# Designing an antibody Fv against a halobacterial plasmid stabilization protein

The target is a plasmid stabilization protein from Halobacteria.

Target sequence: MSQVSRRAYLSRSVLAVVGFVGLSGCSGAPEANSGTTETDGETPTATVSVGPDGEFVFTPGTDEPLTITAGTEVTFVWESDNHNIVVGNQPEGANWEGTPGDESELYDEGYTYEHTFDVPGEYHYWCEPHKSVGMIADIVVEA

Starting Fv, with heavy (HC) and light (LC) chains each numbered sequentially: VH: QVQLQESGPGLVKPSETLSLTCAVSGHFISKRTILGWIRQPPGRGLEWIGSIFVKGLTNTNPSLKSRATISVDTSKNQFSLKLNSVTAADTAVYYCARHSENDLKLEYWGQGTLVTVSS VL: DIQLTQSPSFLSASVGDRVTIICRASQGISNLLAWYQQKPGKAPKLLIYAASKLQSGVPSRFSGSGSGTEFTLTISSLQPEDFATYYCQQYLDVPYTFGQGTKVEIK

The predicted pose of the binder on its target:
């Protein structure tokens, strides 16, 4: 059995965040800022599985793009070992840097990583050691 | 148990195409299967030639990219290497291998076959 | 391309000796390094992967360590069947590359 390098530190993000992927791509969350009650923390959320079942994929992302609305917080959850996120093309003004460290820094099952996508456009990213076998993905952020 | 066996001509003339087949047994080639070719000139070290991910991607060593083609025949449970325009420098023992499906370590190797490039 | 350099290239040892082989990478490769043993006329055999994990069926006298750019294969007590050539190999990025090999010979 391979050693699972999961670990003692937990991302402070809620690991069990159950979000929904943005719907028909636009106004996922109605802004209930009509002066009534405003619910803080109603940020739209989505979850991406990193390497589910040991496959070299981001799910969603690799086989189908993840489509979300601007302002969505995406939680990436590692379901196998030795993955990272290296960012390629992204919209002008976006600031996504991927996982911490350079392209050789890898993370194992149980790791979580969060990013909020504020800038509409297309984001292209991959897992460095597994891009050669197609662990490449896209996010489409809609206004 | 997975077994790999290379086959093909042991002698190839310069400028011709080296063509090898690897028969896989004990396991069916699936969309998750990752297969590779490695060579070793006599008395020398190992050189990765390339690997194919059956689901869609092929990678070859840039030093050989224009000459090397790797393909899979899932109906025969085989994969192959073609290396065009060979020279004496391509004389080597050629190994087929299978990468682990959960990472890219080379877990299973064939026995190797010597290919000599000579007039 | 990521180059791997092994030290030493040749090593003479006796049965029972502790043997250490070093592999250095030209750039960081995390723990994505494997070690292979090759006997004359035979295919390489995987010993260690992920720098330190023992492949199934490999004797526990083999161990690996390291991360980043420097890696070590250790044989704690050399046996007659361990006289072979040892190769490290990185699998972080294509082209995958091997060290030049370390031949371990009987003294």
């Amino acid at each position: 059995m391979s050693q699972v390098s999961r670990r003692a530190y937990l991302s402070r993000s809620v690991l069990a965040v159950v979000g929904f992927v943005g719907l028909s791509g636009c106004s996922g969350a109605p802004e209930a800022n009509s002066g009534t009650t405003e619910t803080d923390g109603e940020t739209p959320t989505a979850t991406v599985s990193v390497g589910p079942d040991g496959e070299f994929v981001f799910t969603p992302g690799t086989d189908e793009p993840l489509t979300i609305t601007a302002g969505t917080e995406v939680t990436f959850v590692w379901e196998s070992d030795n993955h990272n996120i290296v960012v390629g093309n992204q919209p002008e003004g976006a600031n996504w840097e991927g996982t911490p460290g350079d392209e050789s820094e890898l993370y194992d099952e149980g790791y979580t990583y969060e990013h909020t996508f504020d800038v509409p456009g297309e984001y292209h990213y991959w897992c460095e050691p597994h891009k050669s076998v197609g662990m490449i993905a896209d996010i489409v952020v809609e206004a | 148990q997975v077994q790999l066996q290379e086959s093909g001509p042991g002698l190839v003339k310069p400028s011709e195409t080296l063509s090898l087949t690897c028969a896989v047994s004990g396991h069916f080639i699936s969309k998750r299967t990752i297969l590779g070719w490695i060579r070793q000139p006599p008395g020398r070290g190992l050189e990765w030639i390339g690997s194919i991910f059956v689901k869609g991607l092929t990678n070859t060593n840039p030093s050989l990219k224009s000459r090397a083609t790797i393909s899979v025949d899932t109906s025969k449970n085989q994969f192959s290497l073609k290396l065009n325009s060979v020279t004496a420098a391509d004389t080597a023992v050629y190994y087929c291998a299978r990468h682990s499906e959960n990472d890219l370590k080379l877990e299973y190797w064939g026995q190797g076959t010597l290919v000599t490039v000579s007039s | 391309d990521i180059q791997l350099t092994q030290s030493p290239s040749f090593l003479s040892a006796s049965v029972g000796d502790r043997v250490t082989i070093i592999c250095r990478a030209s750039q960081g490769i995390s723990n994505l390094l494997a070690w292979y043993q090759q006997k004359p006329g035979k295919a390489p055999k995987l010993l260690i992967y992920a720098a330190s994990k023992l492949q199934s069926g490999v004797p526990s006298r083999f161990s690996g360590s390291g991360s980043g750019t420097e890696f070590t294969l250790t044989i704690s007590s050399l046996q007659p069947e361990d006289f072979a050539t040892y190769y490290c190999q990185q699998y972080l990025d294509v082209p995958y590359t091997f060290g030049q090999g370390t031949k371990v010979e009987i003294k």

All structures and binding effects here are model predictions, and experiments might show otherwise.

## CDR-H2 and the light-chain loops

Design 1. HC L57, in CDR-H2, rests against target V133 and G134, while LC K53, in CDR-L2, only grazes target D81. Is HC L57Y + LC K53H worth making?

Prediction: Probably, yes. A gain in binding is expected, and this design becomes the parent, on which further changes are made. HC Y57 covers the same residues as the leucine, and LC H53 makes no lasting contact. The broader ring may fit this surface better, though neither change is tested alone.

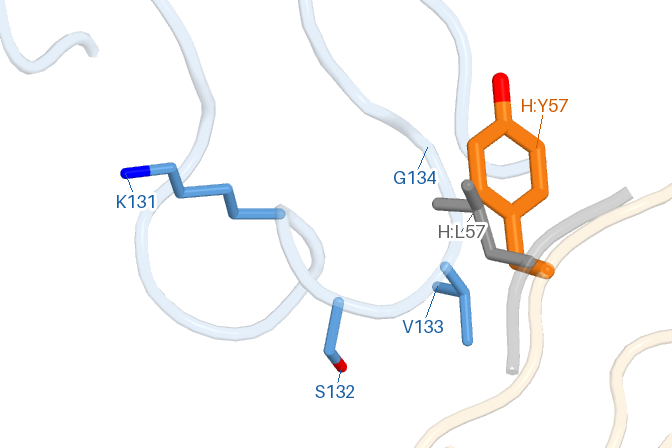
HC L57Y beside target S132, V133 and G134, with the old side chain in gray, the new one in orange and target residues in blue. Throughout, dashed lines are the polar contacts of just the one model drawn; a bond that most other predictions lack is treated as absent in the text.

Design 2. LC L32, in CDR-L1, sits against target N82, L106 and P129, and LC V94, in CDR-L3, meets target S132. How does LC L32Y + LC V94Q stack up against the parent?

Prediction: Far behind it in computed binding. LC Y32 hydrogen-bonds to the backbone of target E103 and lies against E128 and P129, while LC Q94 bonds to the backbone of target S132. The pose shifts: CDR-H1 gains contacts at target D53 and G54, but HC Y57 leaves target V133 and G134, and HC N59 loses its hydrogen bond. The larger side chains may make their new bonds at the expense of the overall fit.

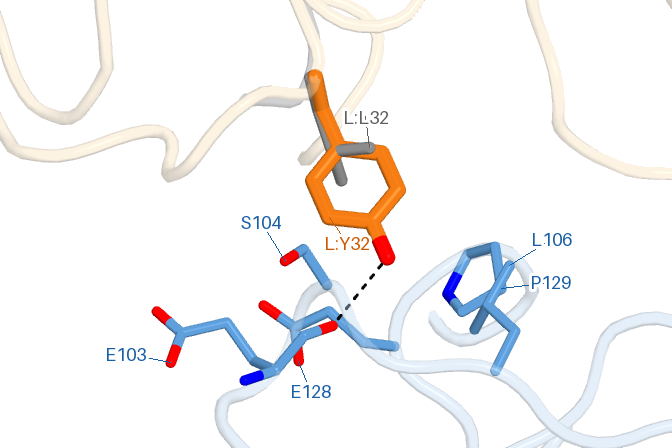
LC L32Y near target E103, E128 and P129, with the parent overlaid on the new pose.

Design 3. HC I34, in CDR-H1, touches target F56, and LC L32 lies on target N82, L106 and P129. Does HC I34D + LC L32K improve binding?

Prediction: No, a large regression is expected. The variant cannot be placed reliably on the target, so its contacts are unknown. Both changes put a charge against largely nonpolar groups, where shedding water is probably costly.

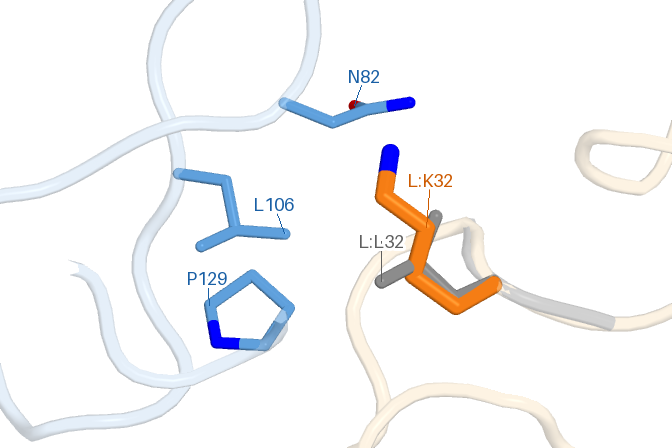
LC L32K, overlaid on the parent's pose, with target N82, L106 and P129.

Design 4. LC L32E + LC Y96F replaces that same leucine along with a CDR-L3 tyrosine that brushes target S132. Is this likely to hurt the interaction?

Prediction: Yes, it is predicted to hurt badly, and no dependable pose emerges. Glutamate would bring a charge to target L106 and P129, and phenylalanine lacks the hydroxyl that could pair with a serine. Either change could contribute.

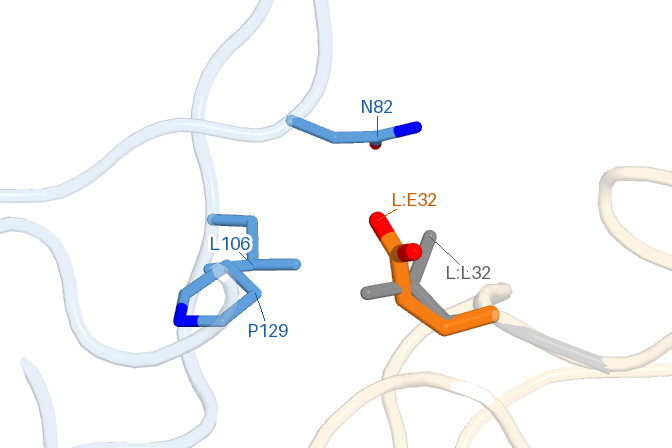
LC L32E, overlaid on the parent's pose, with target N82, L106 and P129.

Design 5. HC N59, in CDR-H2, touches target S132 and hydrogen-bonds to its backbone. Does HC N59D weaken binding?

Prediction: Yes, modelled binding falls sharply, and the pose becomes uncertain. Aspartate has nearly the shape of asparagine, but it is charged and its side chain cannot ordinarily donate a hydrogen bond. This suggests that the target backbone needs a neutral donor here.

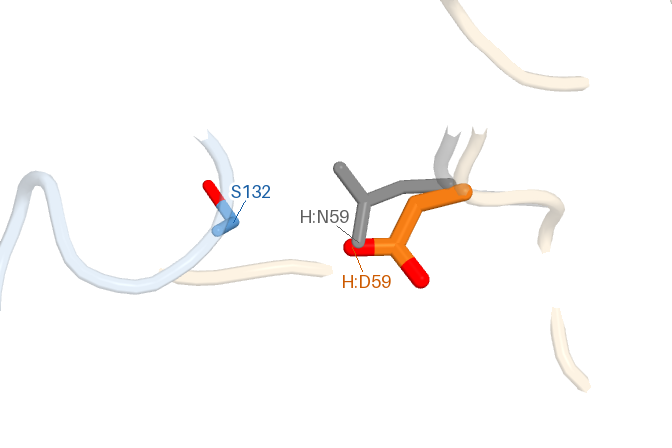
HC N59D beside target S132, overlaid on the parent's pose.

## Around target L106 and F56

Design 6. In CDR-L1, LC S30 rests on target L106, and LC N31 skims target N82. Would LC S30E + LC N31Y strengthen the binder's grip?

Prediction: No, the predicted grip is much weaker, and the Fv adopts a different pose. LC Y31 bonds to the backbone of target E103 and touches E103, S104 and E128, but LC E30 ends up near target E128. Repulsion between the glutamates may be part of the cost, as may the tyrosine's bulk.

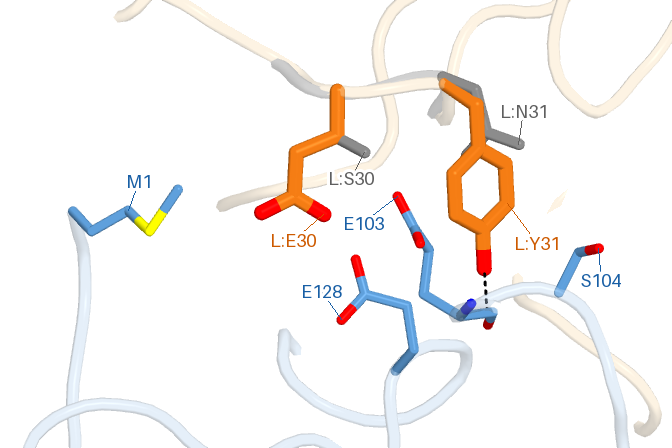
LC S30E + LC N31Y near target E103, S104 and E128, with the parent overlaid on the new pose.

Design 7. HC I34 contacts target F56, and HC L104, in CDR-H3, lies against target H130. Is there anything to gain from HC I34P + HC L104K?

Prediction: Probably not; binding is predicted to fall steeply. There is no trustworthy pose from which to read contacts. Proline may distort the backbone of CDR-H1, and lysine may bury a charge where leucine offered a nonpolar surface.

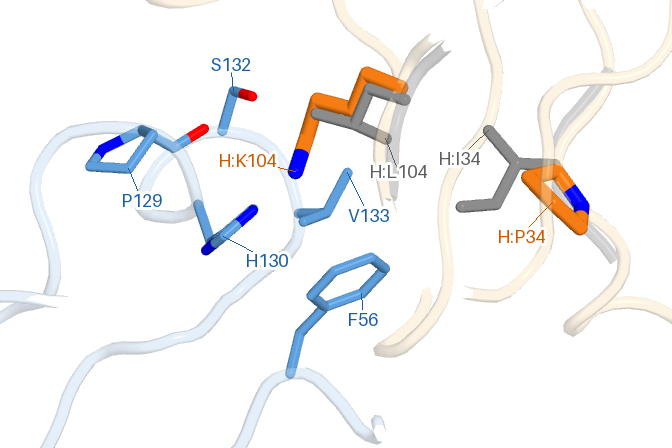
HC I34P + HC L104K, overlaid on the parent's pose, with target F56, H130 and V133.

Design 8. LC L92, in CDR-L3, touches target S104 and P129. How does LC L92F compare with the parent on binding?

Prediction: Far ahead of it in the model, and this design becomes the parent. LC F92 keeps the leucine's contacts and also reaches target L106 and E128. The wide, flat ring probably fills this patch more completely, outweighing the loss of packing between HC N59 and target S132.

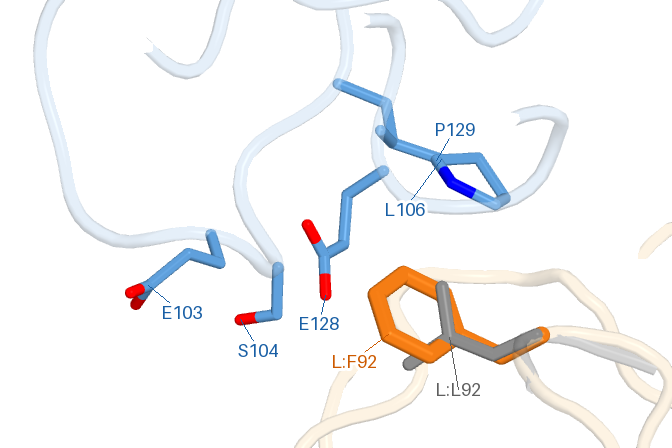
LC L92F among target S104, L106, E128 and P129, with the earlier binder overlaid on the new pose.

Design 9. HC N102, in CDR-H3, lies against target G54, and LC N31 now hydrogen-bonds to target N82. Does HC N102I + LC N31H represent an improvement?

Prediction: No, computed binding is far poorer. In a different pose, HC I102 meets target N82 and makes a backbone hydrogen bond to target H130, while LC H31 rests on target S104. One or both replacements may fit the parent's arrangement poorly.

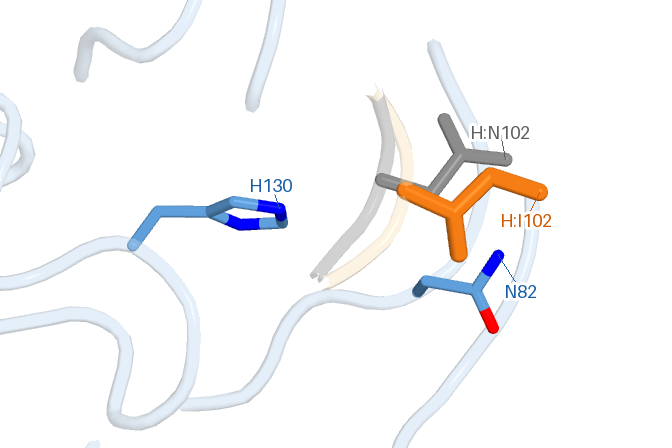
HC N102I near target N82 and H130, with the parent overlaid on the new pose.

## The heavy chain at target V133, S132 and D53

Design 10. HC F53, in CDR-H2, leans on target V133. Is HC F53K likely to harm the interaction?

Prediction: No, it is expected to stay about the same, and the parent is kept. HC K53 still touches target V133 and adds a hydrogen bond to its backbone, and HC I34 now reaches that valine too. Lysine's hydrocarbon stem and polar tip may together make up for the ring.

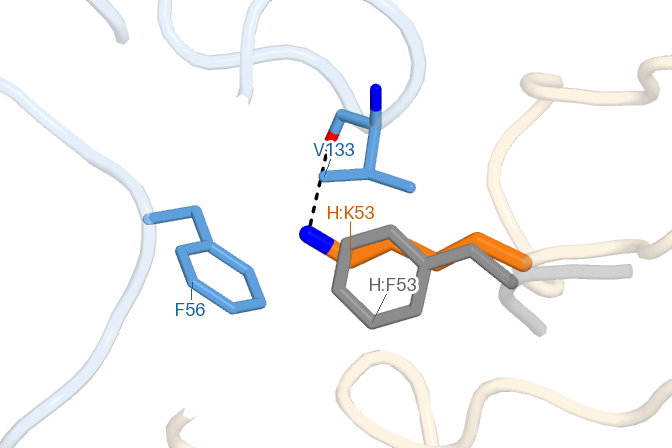
HC F53K with target F56 and V133.

Design 11. HC N59 still bonds to the backbone of target S132, while its neighbour HC T60 has no stable contact. Does HC N59L + HC T60I weaken binding?

Prediction: Yes, a large loss is predicted. HC L59 touches target S132 without the hydrogen bond, and HC I60 finds no steady partner. The pose shifts, parting HC R32 from target E55 and breaking the salt bridge between HC K55 and target D63. A missing donor would account for both this result and HC N59D, although HC T60I may contribute.

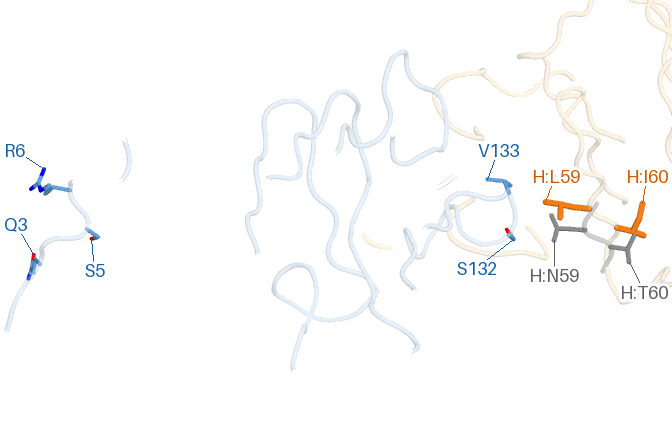
HC N59L + HC T60I with target residues including S132 and V133.

Design 12. HC R32, in CDR-H1, bonds to the backbone of target D53 and lies along E55. Would HC R32V tighten the binder's hold?

Prediction: No, it loosens the modelled hold. HC V32 scarcely reaches target E55, the hydrogen bond is gone, and the shifted pose again separates HC K55 from target D63. Valine seems to lack the length and polarity that this acidic loop favors.

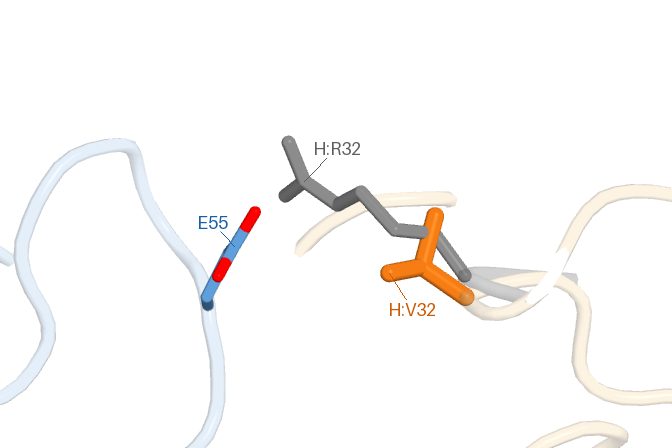
HC R32V beside target E55, with the parent overlaid on the new pose.

## Around target N82, P129 and the interface rim

Design 13. HC N102 touches target G54, and LC N31 bonds to target N82. Is HC N102G + LC N31S worthwhile?

Prediction: Not for binding; little difference is expected, so the parent stays. HC G102 only brushes target G54 and F56, and LC S31 has no persistent contact. Neither asparagine appears essential, which suggests that design 9 suffers from what it adds more than from what it removes.

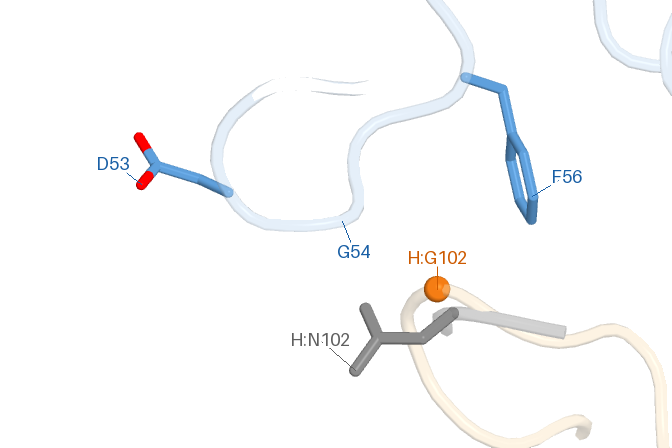
HC N102G with target D53, G54 and F56.

Design 14. LC L32 still nestles against target N82, L106 and P129. Where does LC L32S stand relative to the parent?

Prediction: Behind it in predicted binding. LC S32 retains only a glancing contact with target L106. Because this change is made alone, it gives the clearest evidence that the leucine matters, probably by covering a nonpolar patch that serine is too small to reach across.

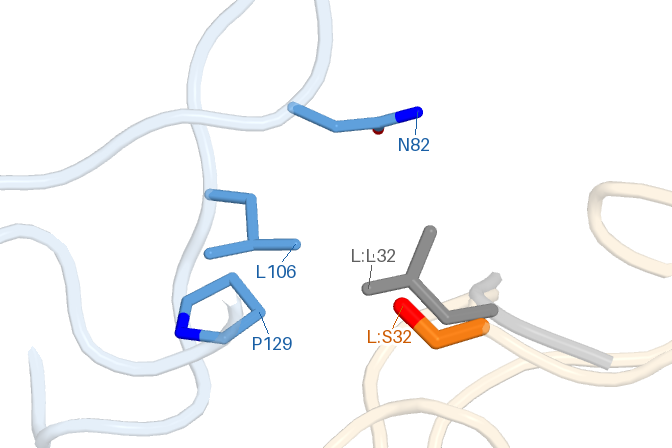
LC L32S with target N82, L106 and P129.

Design 15. HC T58, in CDR-H2, makes no consistent contact with the target. Is HC T58D an improvement?

Prediction: No; computed binding is neither better nor worse, and the change is not kept. The pose shifts, but HC D58 also lacks a steady partner. That may be why aspartate is tolerated here yet costly next door at HC position 59.

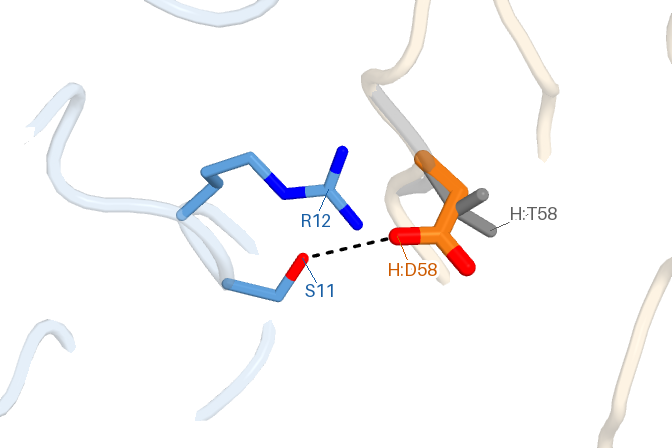
HC T58D with target S11 and R12, with the parent overlaid on the new pose.

Design 16. LC F92 spans target S104, L106, E128 and P129, and LC Y96 lightly touches target S132. Is LC F92H + LC Y96Q likely to hurt the interaction?

Prediction: Yes, a severe loss is expected, with no reliable pose. Histidine is smaller and more polar than phenylalanine and may cover the patch poorly. Losing the tyrosine could matter too, since the changes are not separated.

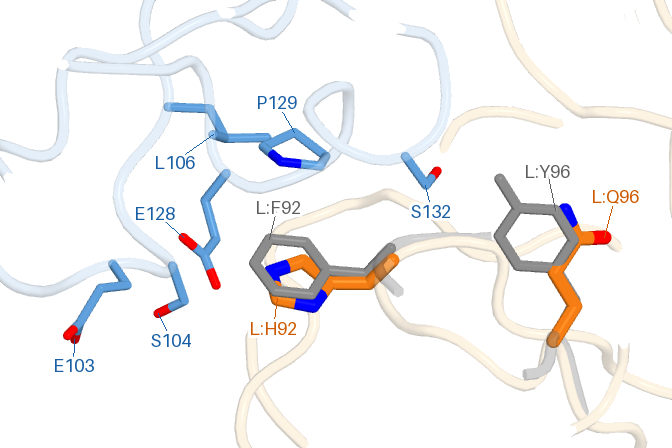
LC F92H + LC Y96Q, overlaid on the parent's pose, with target S104, L106, E128, P129 and S132.

## The whole interface

The best overall is design 8, which carries HC L57Y + LC K53H + LC L92F and is predicted to bind far better than the starting Fv.

Final sequence: VH: QVQLQESGPGLVKPSETLSLTCAVSGHFISKRTILGWIRQPPGRGLEWIGSIFVKGYTNTNPSLKSRATISVDTSKNQFSLKLNSVTAADTAVYYCARHSENDLKLEYWGQGTLVTVSS VL: DIQLTQSPSFLSASVGDRVTIICRASQGISNLLAWYQQKPGKAPKLLIYAASHLQSGVPSRFSGSGSGTEFTLTISSLQPEDFATYYCQQYFDVPYTFGQGTKVEIK

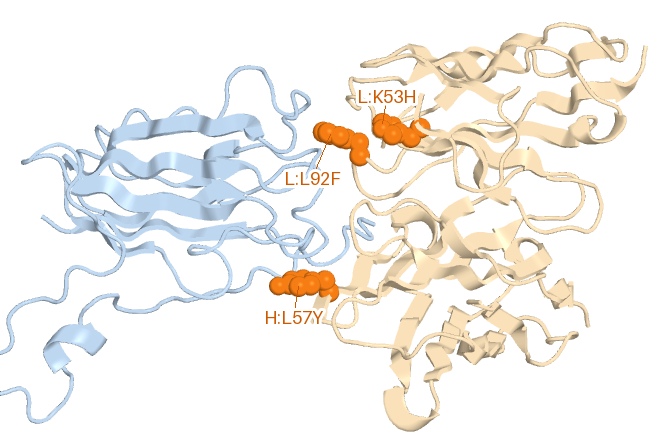
The final complex, with the target in pale blue, the binder in pale orange and the side chains changed from the start as orange spheres.

On the light chain, the predictions favor well-fitted nonpolar side chains over target L106 and P129: phenylalanine at LC 92, the only gain traced to a single change, and leucine at LC 32. On the heavy chain, they favor hydrogen-bond donors facing the target backbone, with HC N59 at target S132 and HC R32 at target D53, in a pose that preserves the salt bridge from HC K55 to target D63.

The favored design also has HC Y57 over target V133 and G134, and aliphatic HC I34 and HC L104 against target F56, though the evidence for these comes from paired changes. There is some latitude elsewhere: HC 53 accepts lysine, HC 58 accepts aspartate, and HC 102 and LC 31 can shrink together.

The predictions argue against shrinking LC L32 or removing the donors at HC 32 and HC 59. Less directly, they discourage charges at LC 32, HC 34 and HC 104, an added acid near target E128, and bulkier CDR-L1 residues that gain contacts while the Fv moves out of position.